Designing a minibinder against a Lysobacter STAS/SEC14 domain-containing protein

The binder covered a surface formed mainly by an exposed β-strand and a neighbouring helix of the target, a STAS/SEC14 domain-containing protein from Lysobacter. The binder, a 92-residue miniprotein, paired its own strand with the target's and laid two helices alongside. All structures and binding outcomes described here came from computation, and none was measured.

Target sequence: MLIEPEPHSLMIDGSSFQIEFRREGDRLWASVTGVTGTLQSTMDYWSMIASETVRAGVALLLVVDHTSGAMLTPDELEVFIGHLAQLGLEQVRTAYVGANLARSAQHETTEILARERGMVARAFNHQSEASLWLRHGER

Starting binder sequence: SYDAYLEAAAEAAARRVDRRLRERRRRRRRRDGGPDNTVIRVSYNPPSSNSPFSFYIARLEYALLMIDEEDSDDEELEDMREELEALLRLMQ

Predicted structure:
């Protein structure tokens, strides 16, 4: 059963992705749907997630990615990580769940690069694993 | 370059908005004492794929939407709104 307060609707016509945010104590849950597969759209939704995380003042972030689309090239991934590292998430334990298993290798590479930049972040295939990792506080 | 200056200015302005809104939320929590379990839904249509500023435009647009959602007469937030709008005009 999902009991929600009246949602704050932030709609822009003709969207290529949608994000639903839910704050649950000291955790922000973000679910992304739609079609992405460009560097721009990937950077766009992460910047919005990061902004909301900072605004909410939470220590824990769970991102569930239901999007589809092409993978980023290695050069694009480097650009993305450079921007991601500047978004204010350095003190936020971040779990990413990629629903599209065809992208698992990119997600693992992204995790490595993010951790090299000092983020406390991991990628998972299942939300239950991500939730467990967020609660236990291990690196 | 002028483009790098605009990009840095947009990043800095958006971060200031995020921090100001976080500060306001913390004051409300101390005053009211309750949890904040707000649900927010965002749909986004990216700008033209040819813009070199598209990432920063999205970041500024989200910050503006968050200021609107705060719906306050905070003078500092209104000054920030004006700065974000000016940056957007320069990037378009």

Each mutant was made from, and compared with, the best design so far, called the parent. Edits always refer to binder residues.

The first mutant, T38->E, left predicted binding about unchanged. T38, in the loop before the binder's strand, had only grazed the target's F21, R22 and R23. E38 formed a backbone hydrogen bond with R23, but such a bond needs no particular side chain, and it brought no clear benefit. The edit was not kept.

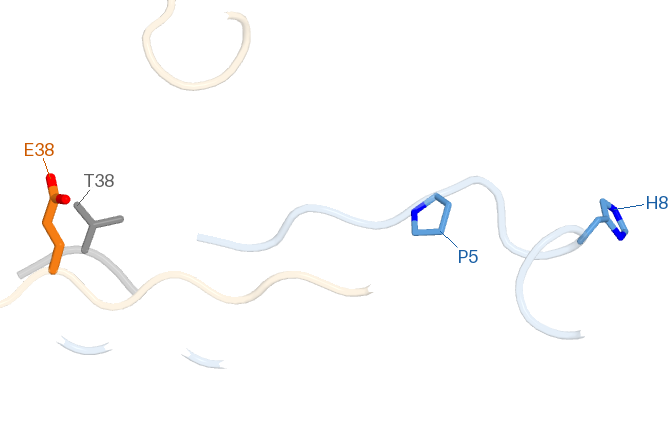
T38->E near the target's P5 and H8, with the old side chain gray, the new one orange and target residues blue, as in all close-ups. Each close-up shows one of several predicted models, with close polar atoms joined by dashes; the description keeps to bonds found in a majority of the models.

With Y62->R, predicted binding was far weaker. Y62, on the binder's second helix, had rested against the target's M48 and S51 and hydrogen-bonded to E52. The mutant could not be placed reliably on the target. Arginine might in principle pair with E52, but a flexible, charged chain probably could not replace a flat ring against methionine.

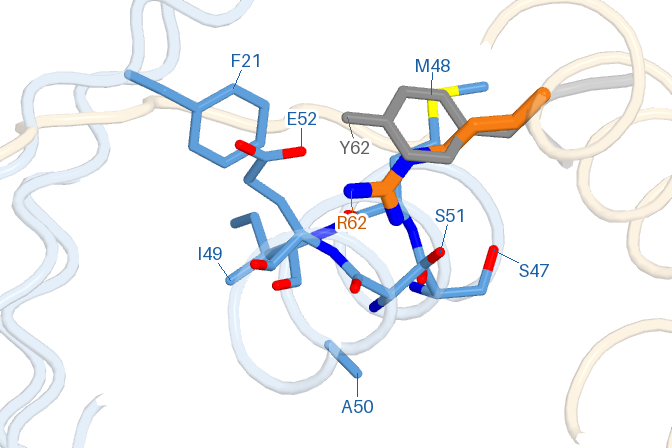
Y62->R laid onto the parent's pose, with target residues including M48, S51 and E52.

Combining I40->R with Y62->F gave a poorer predicted binder. I40 had paired backbones with the target's F21 and packed against it, while the edit at 62 removed the hydroxyl that bonded to E52. No dependable binding mode emerged. A charge beside F21 was a plausible cause, though this mutant could not separate the edits.

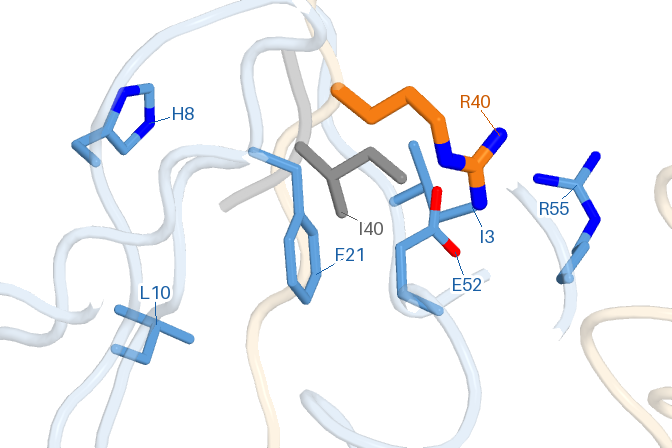
I40->R, with target residues including L10, F21 and R55.

E69->I reduced predicted binding. E69, on the second helix, had lain against the target's H8 and hydrogen-bonded to it. Isoleucine cannot make that side-chain bond, which may explain the loss, although the mutant's placement was uncertain.

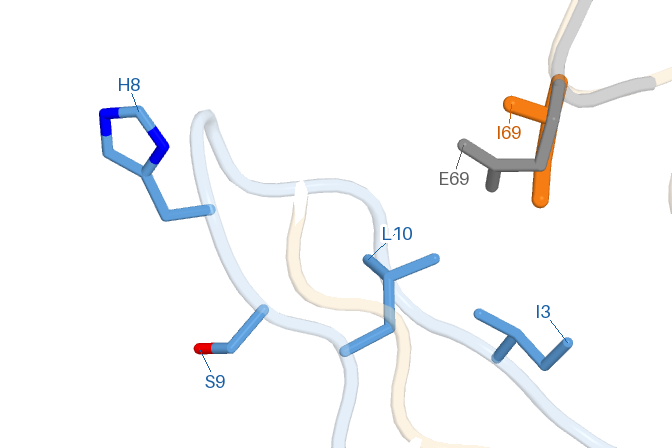
E69->I beside the target's I3, H8, S9 and L10.

N45->G made a much poorer predicted binder, with no well-defined position on the target. N45, just past the binder's strand, had hydrogen-bonded to the backbone of the target's D13 and touched G14 and S15. Glycine removed the side chain and may also have loosened the loop.

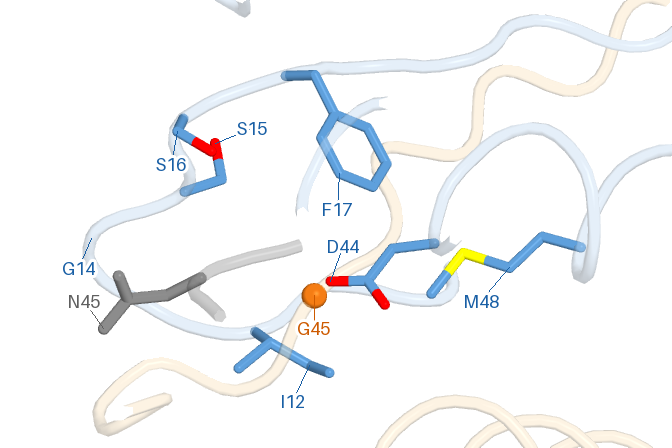
N45->G laid onto the parent's pose, with target residues including G14, S15 and S16.

For R29->L together with Y62->L, predicted binding fell sharply. The first edit removed a positive charge on the binder's first helix near the target's R23, and the second removed the ring lying on M48 and S51. The complex could not be modelled with confidence. Leucine may have been a poor substitute for the ring, but neither edit was tested alone.

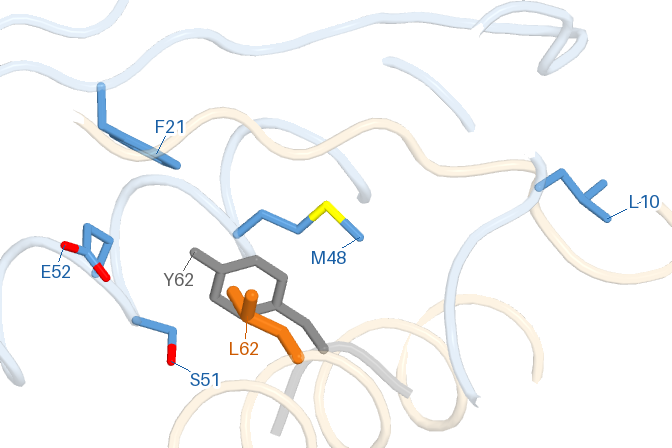
Y62->L, with target residues including M48, S51 and E52.

Predicted binding was weaker with D18->N. D18, on the first helix, had hydrogen-bonded to the target's S51 and packed against S51 and V54. Asparagine is similar in size and can also hydrogen-bond, so those contacts did not readily explain the result, and the mutant gave no trustworthy structure to inspect.

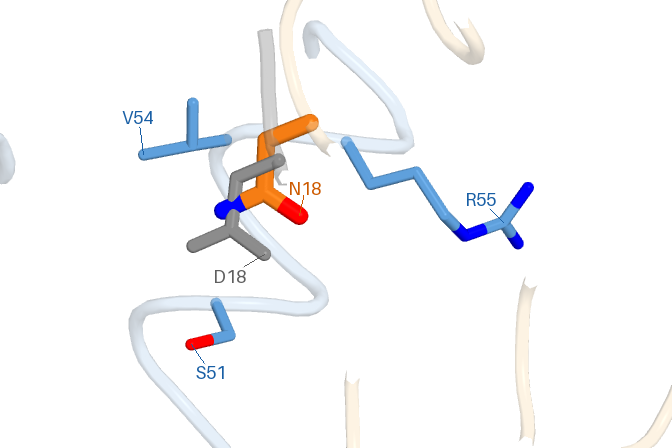
D18->N beside the target's S51, V54 and R55.

S48->Q made little difference to predicted binding. Neither side chain at this binder loop position contacted the target consistently. The binder's D18 gained a contact with the target's R55, without evident benefit, and the edit was dropped.

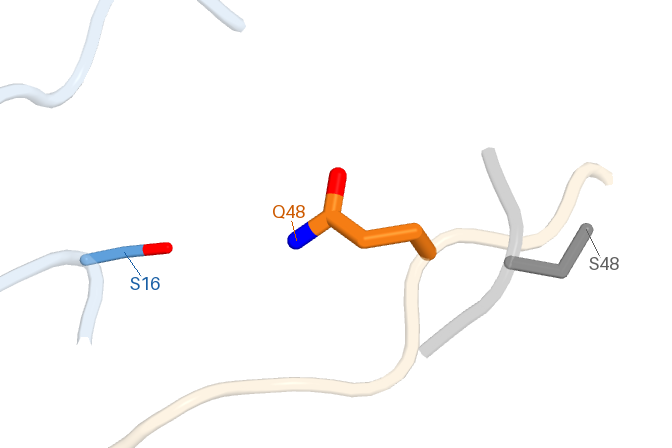
S48->Q near the target's S16.

The M66->F mutant was a poorer predicted binder. M66, on the second helix, had packed against the target's R55. Methionine can bend to fit along an arginine side chain, whereas a rigid ring may have been hard to accommodate. The mutant's docking was too uncertain to confirm this.

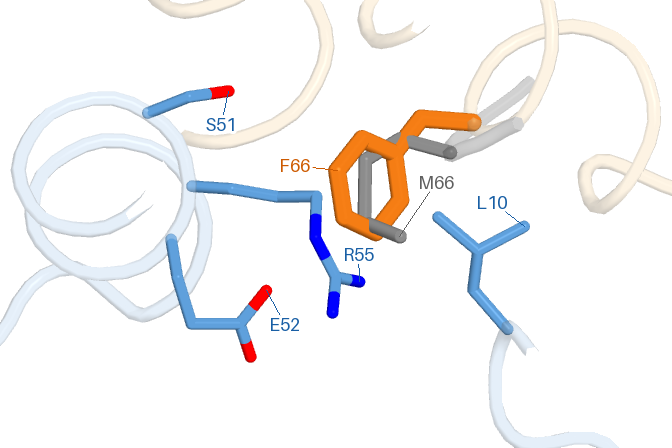
M66->F beside the target's L10, S51, E52 and R55.

With R25->E, predicted binding was far stronger. R25, on the first helix, had packed against the target's A56 and hydrogen-bonded to its backbone, but it also held a positive charge near R23. E25 made only light contact with the target's R23 and R55, while the binder's R29 and D36 settled against R23. Replacing repulsion with a complementary charge probably outweighed the lost hydrogen bond. This mutant became the parent.

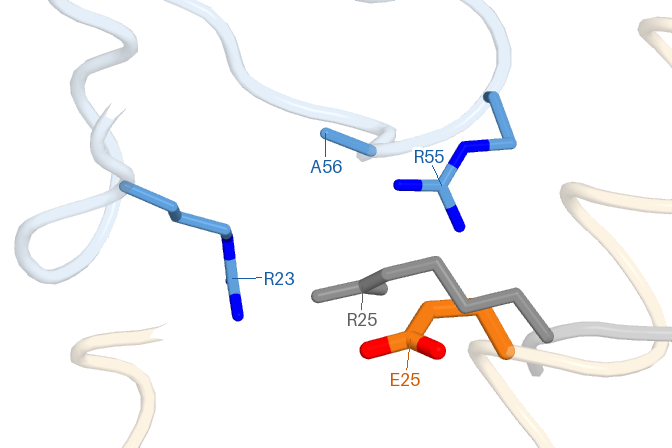
R25->E beside the target's R23, R55 and A56.

R15->K with R22->E left predicted binding essentially the same. On the first helix, K15 preserved the hydrogen bond to the backbone of the target's Q86, and E22 lay against V54, R55 and G57 as R22 had. Charge seemed to matter less at 22 than at 25. Neither edit was retained.

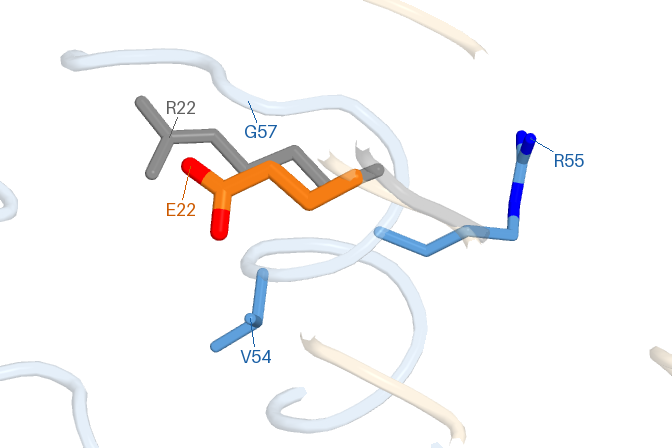
R22->E beside the target's V54, R55 and G57.

Y62->F, now on its own, improved predicted binding. F62 kept the packing against the target's M48 and S51 and gave up the hydrogen bond to E52. The ring therefore seemed to be what mattered, and the hydroxyl may not have repaid the cost of shedding water. This also cast suspicion on I40->R in the earlier pairing, although the parent had since changed. F62 was carried forward with E25.

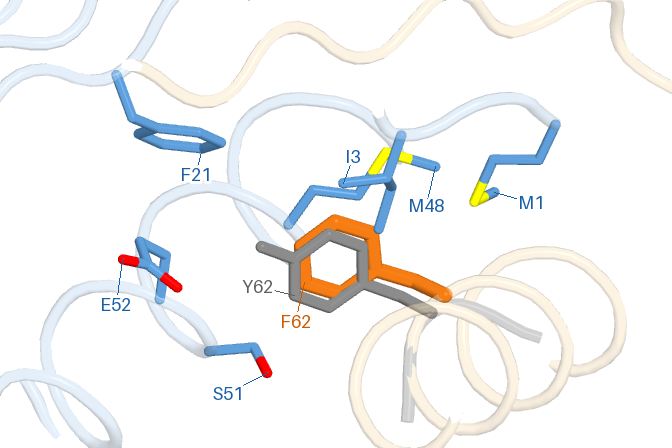
Y62->F, with target residues including F21, M48, S51 and E52.

Predicted binding was greatly reduced by A58->K with F62->A. On the second helix, A58 had sat against the target's D44, and F62 against M48 and S51. No reliable complex was obtained. Losing the ring fitted the earlier losses with arginine and leucine at 62, but lysine might also have crowded the space that alanine had occupied.

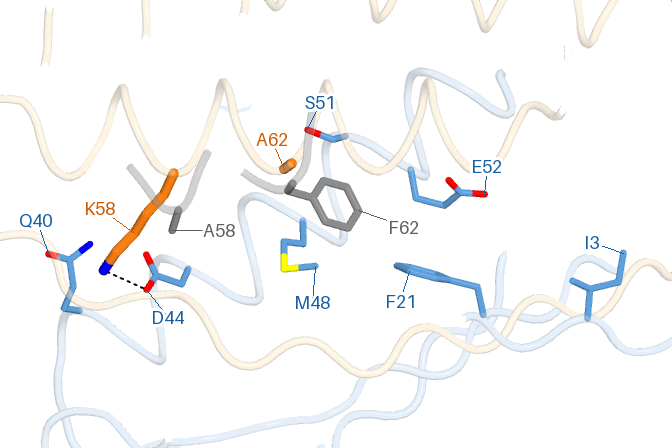
A58->K and F62->A, with target residues including D44, M48 and S51.

R15->K alone produced no appreciable change in predicted binding. This time lysine only brushed the target's Q86, where arginine had hydrogen-bonded to the backbone, suggesting that the bond contributed little. The parent kept R15.

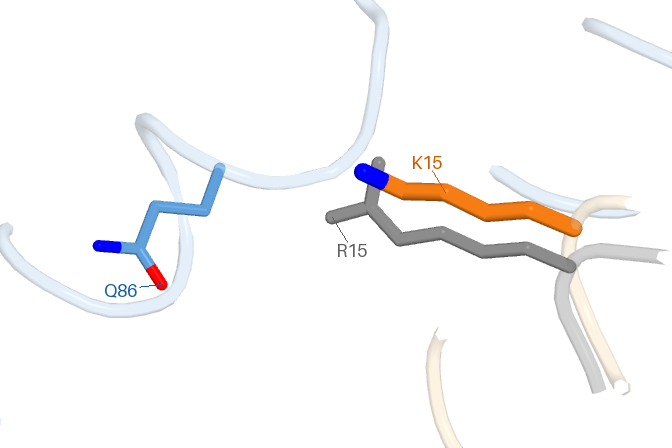
R15->K beside the target's Q86.

R41->W yielded a poorer predicted binder. R41, on the binder's strand, had formed a salt bridge with the target's E20, despite lying near the like-charged R22. Tryptophan packed against Q18 and E20 but could not pair with the acid, and the added surface apparently did not compensate.

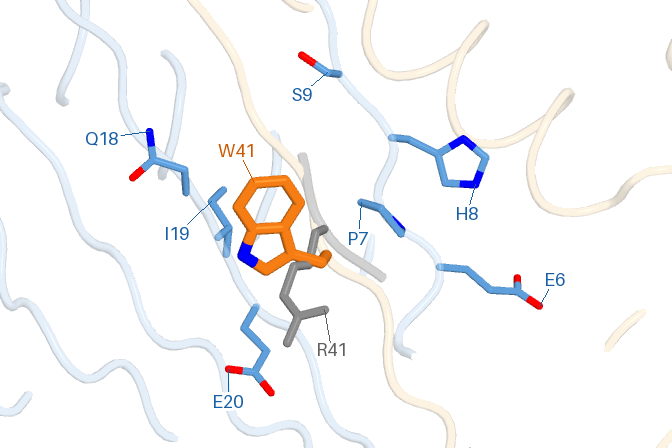
R41->W, with target residues including Q18, I19 and E20.

D18->L with R22->A gave a better predicted binder. L18 still packed against the target's S51, but without the hydrogen bond or the V54 contact, and A22 touched only R55. Elsewhere, the binder's E25 came against A56 and its R59 hydrogen-bonded to S47 and S51. The helices may have seated more favorably, though neither edit could be credited alone. Both were carried forward.

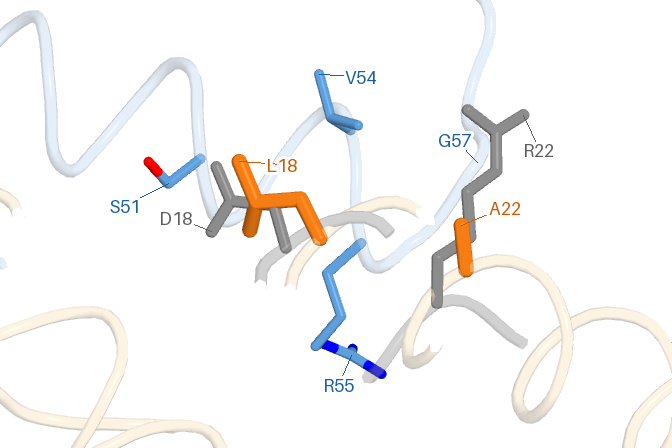
D18->L and R22->A beside the target's S51, V54, R55 and G57.

Shortening the acid with E25->D weakened predicted binding. In this parent, E25 formed salt bridges with the target's R23 and R55 and packed against A56. Aspartate kept the salt bridges but lost the packing, suggesting that reach mattered as well as charge.

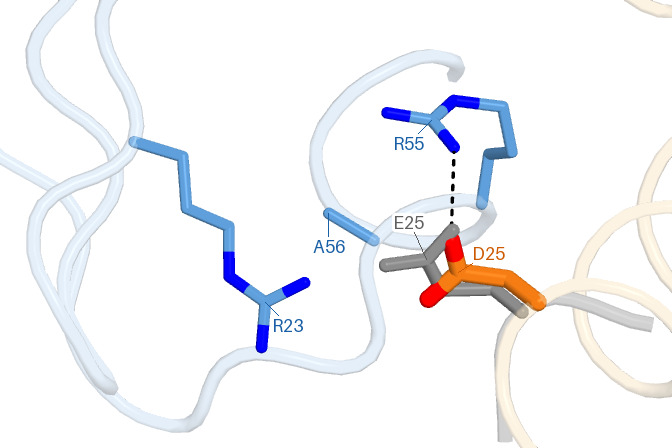
E25->D beside the target's R23, R55 and A56.

The best design overall therefore carried D18->L, R22->A, R25->E and Y62->F. It was a far better predicted binder than the starting design, and its interface was modelled with confidence.

Final binder sequence: SYDAYLEAAAEAAARRVLRRLAERERRRRRRDGGPDNTVIRVSYNPPSSNSPFSFYIARLEFALLMIDEEDSDDEELEDMREELEALLRLMQ

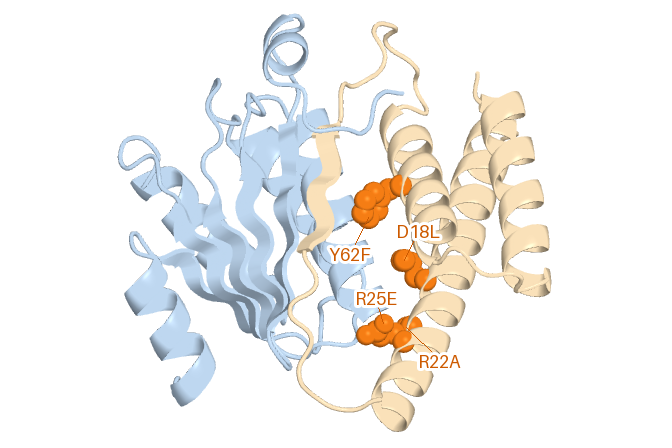
The final complex, with the target pale blue, the binder pale orange and side chains that differ from the start as orange spheres.

On this target, the predictions favored a binder strand paired with the target's F17, I19 and F21 through binder residues Y44, V42 and I40, with nonpolar I40 against F21 and positive R41 against E20. Along the target's helix, they favored an aromatic ring at binder position 62, preferably phenylalanine, over M48 and S51, and flexible methionine at 66 against R55. The binder's F55 and R59 also met this helix but were never varied. Facing the target's R23 and R55, position 25 did best with an acid long enough to reach A56 too. Leucine at 18 and alanine at 22 were favored as a pair, while binder positions 15, 38 and 48 tolerated the edits tried.

The predictions argued against arginine or aspartate at binder position 25, loss of the ring at 62, asparagine at 18, tryptophan at 41, phenylalanine at 66 and, less certainly, arginine at 40. They also disfavored glycine at 45 and isoleucine at 69, although N45 and E69 were not among the final design's modelled contacts.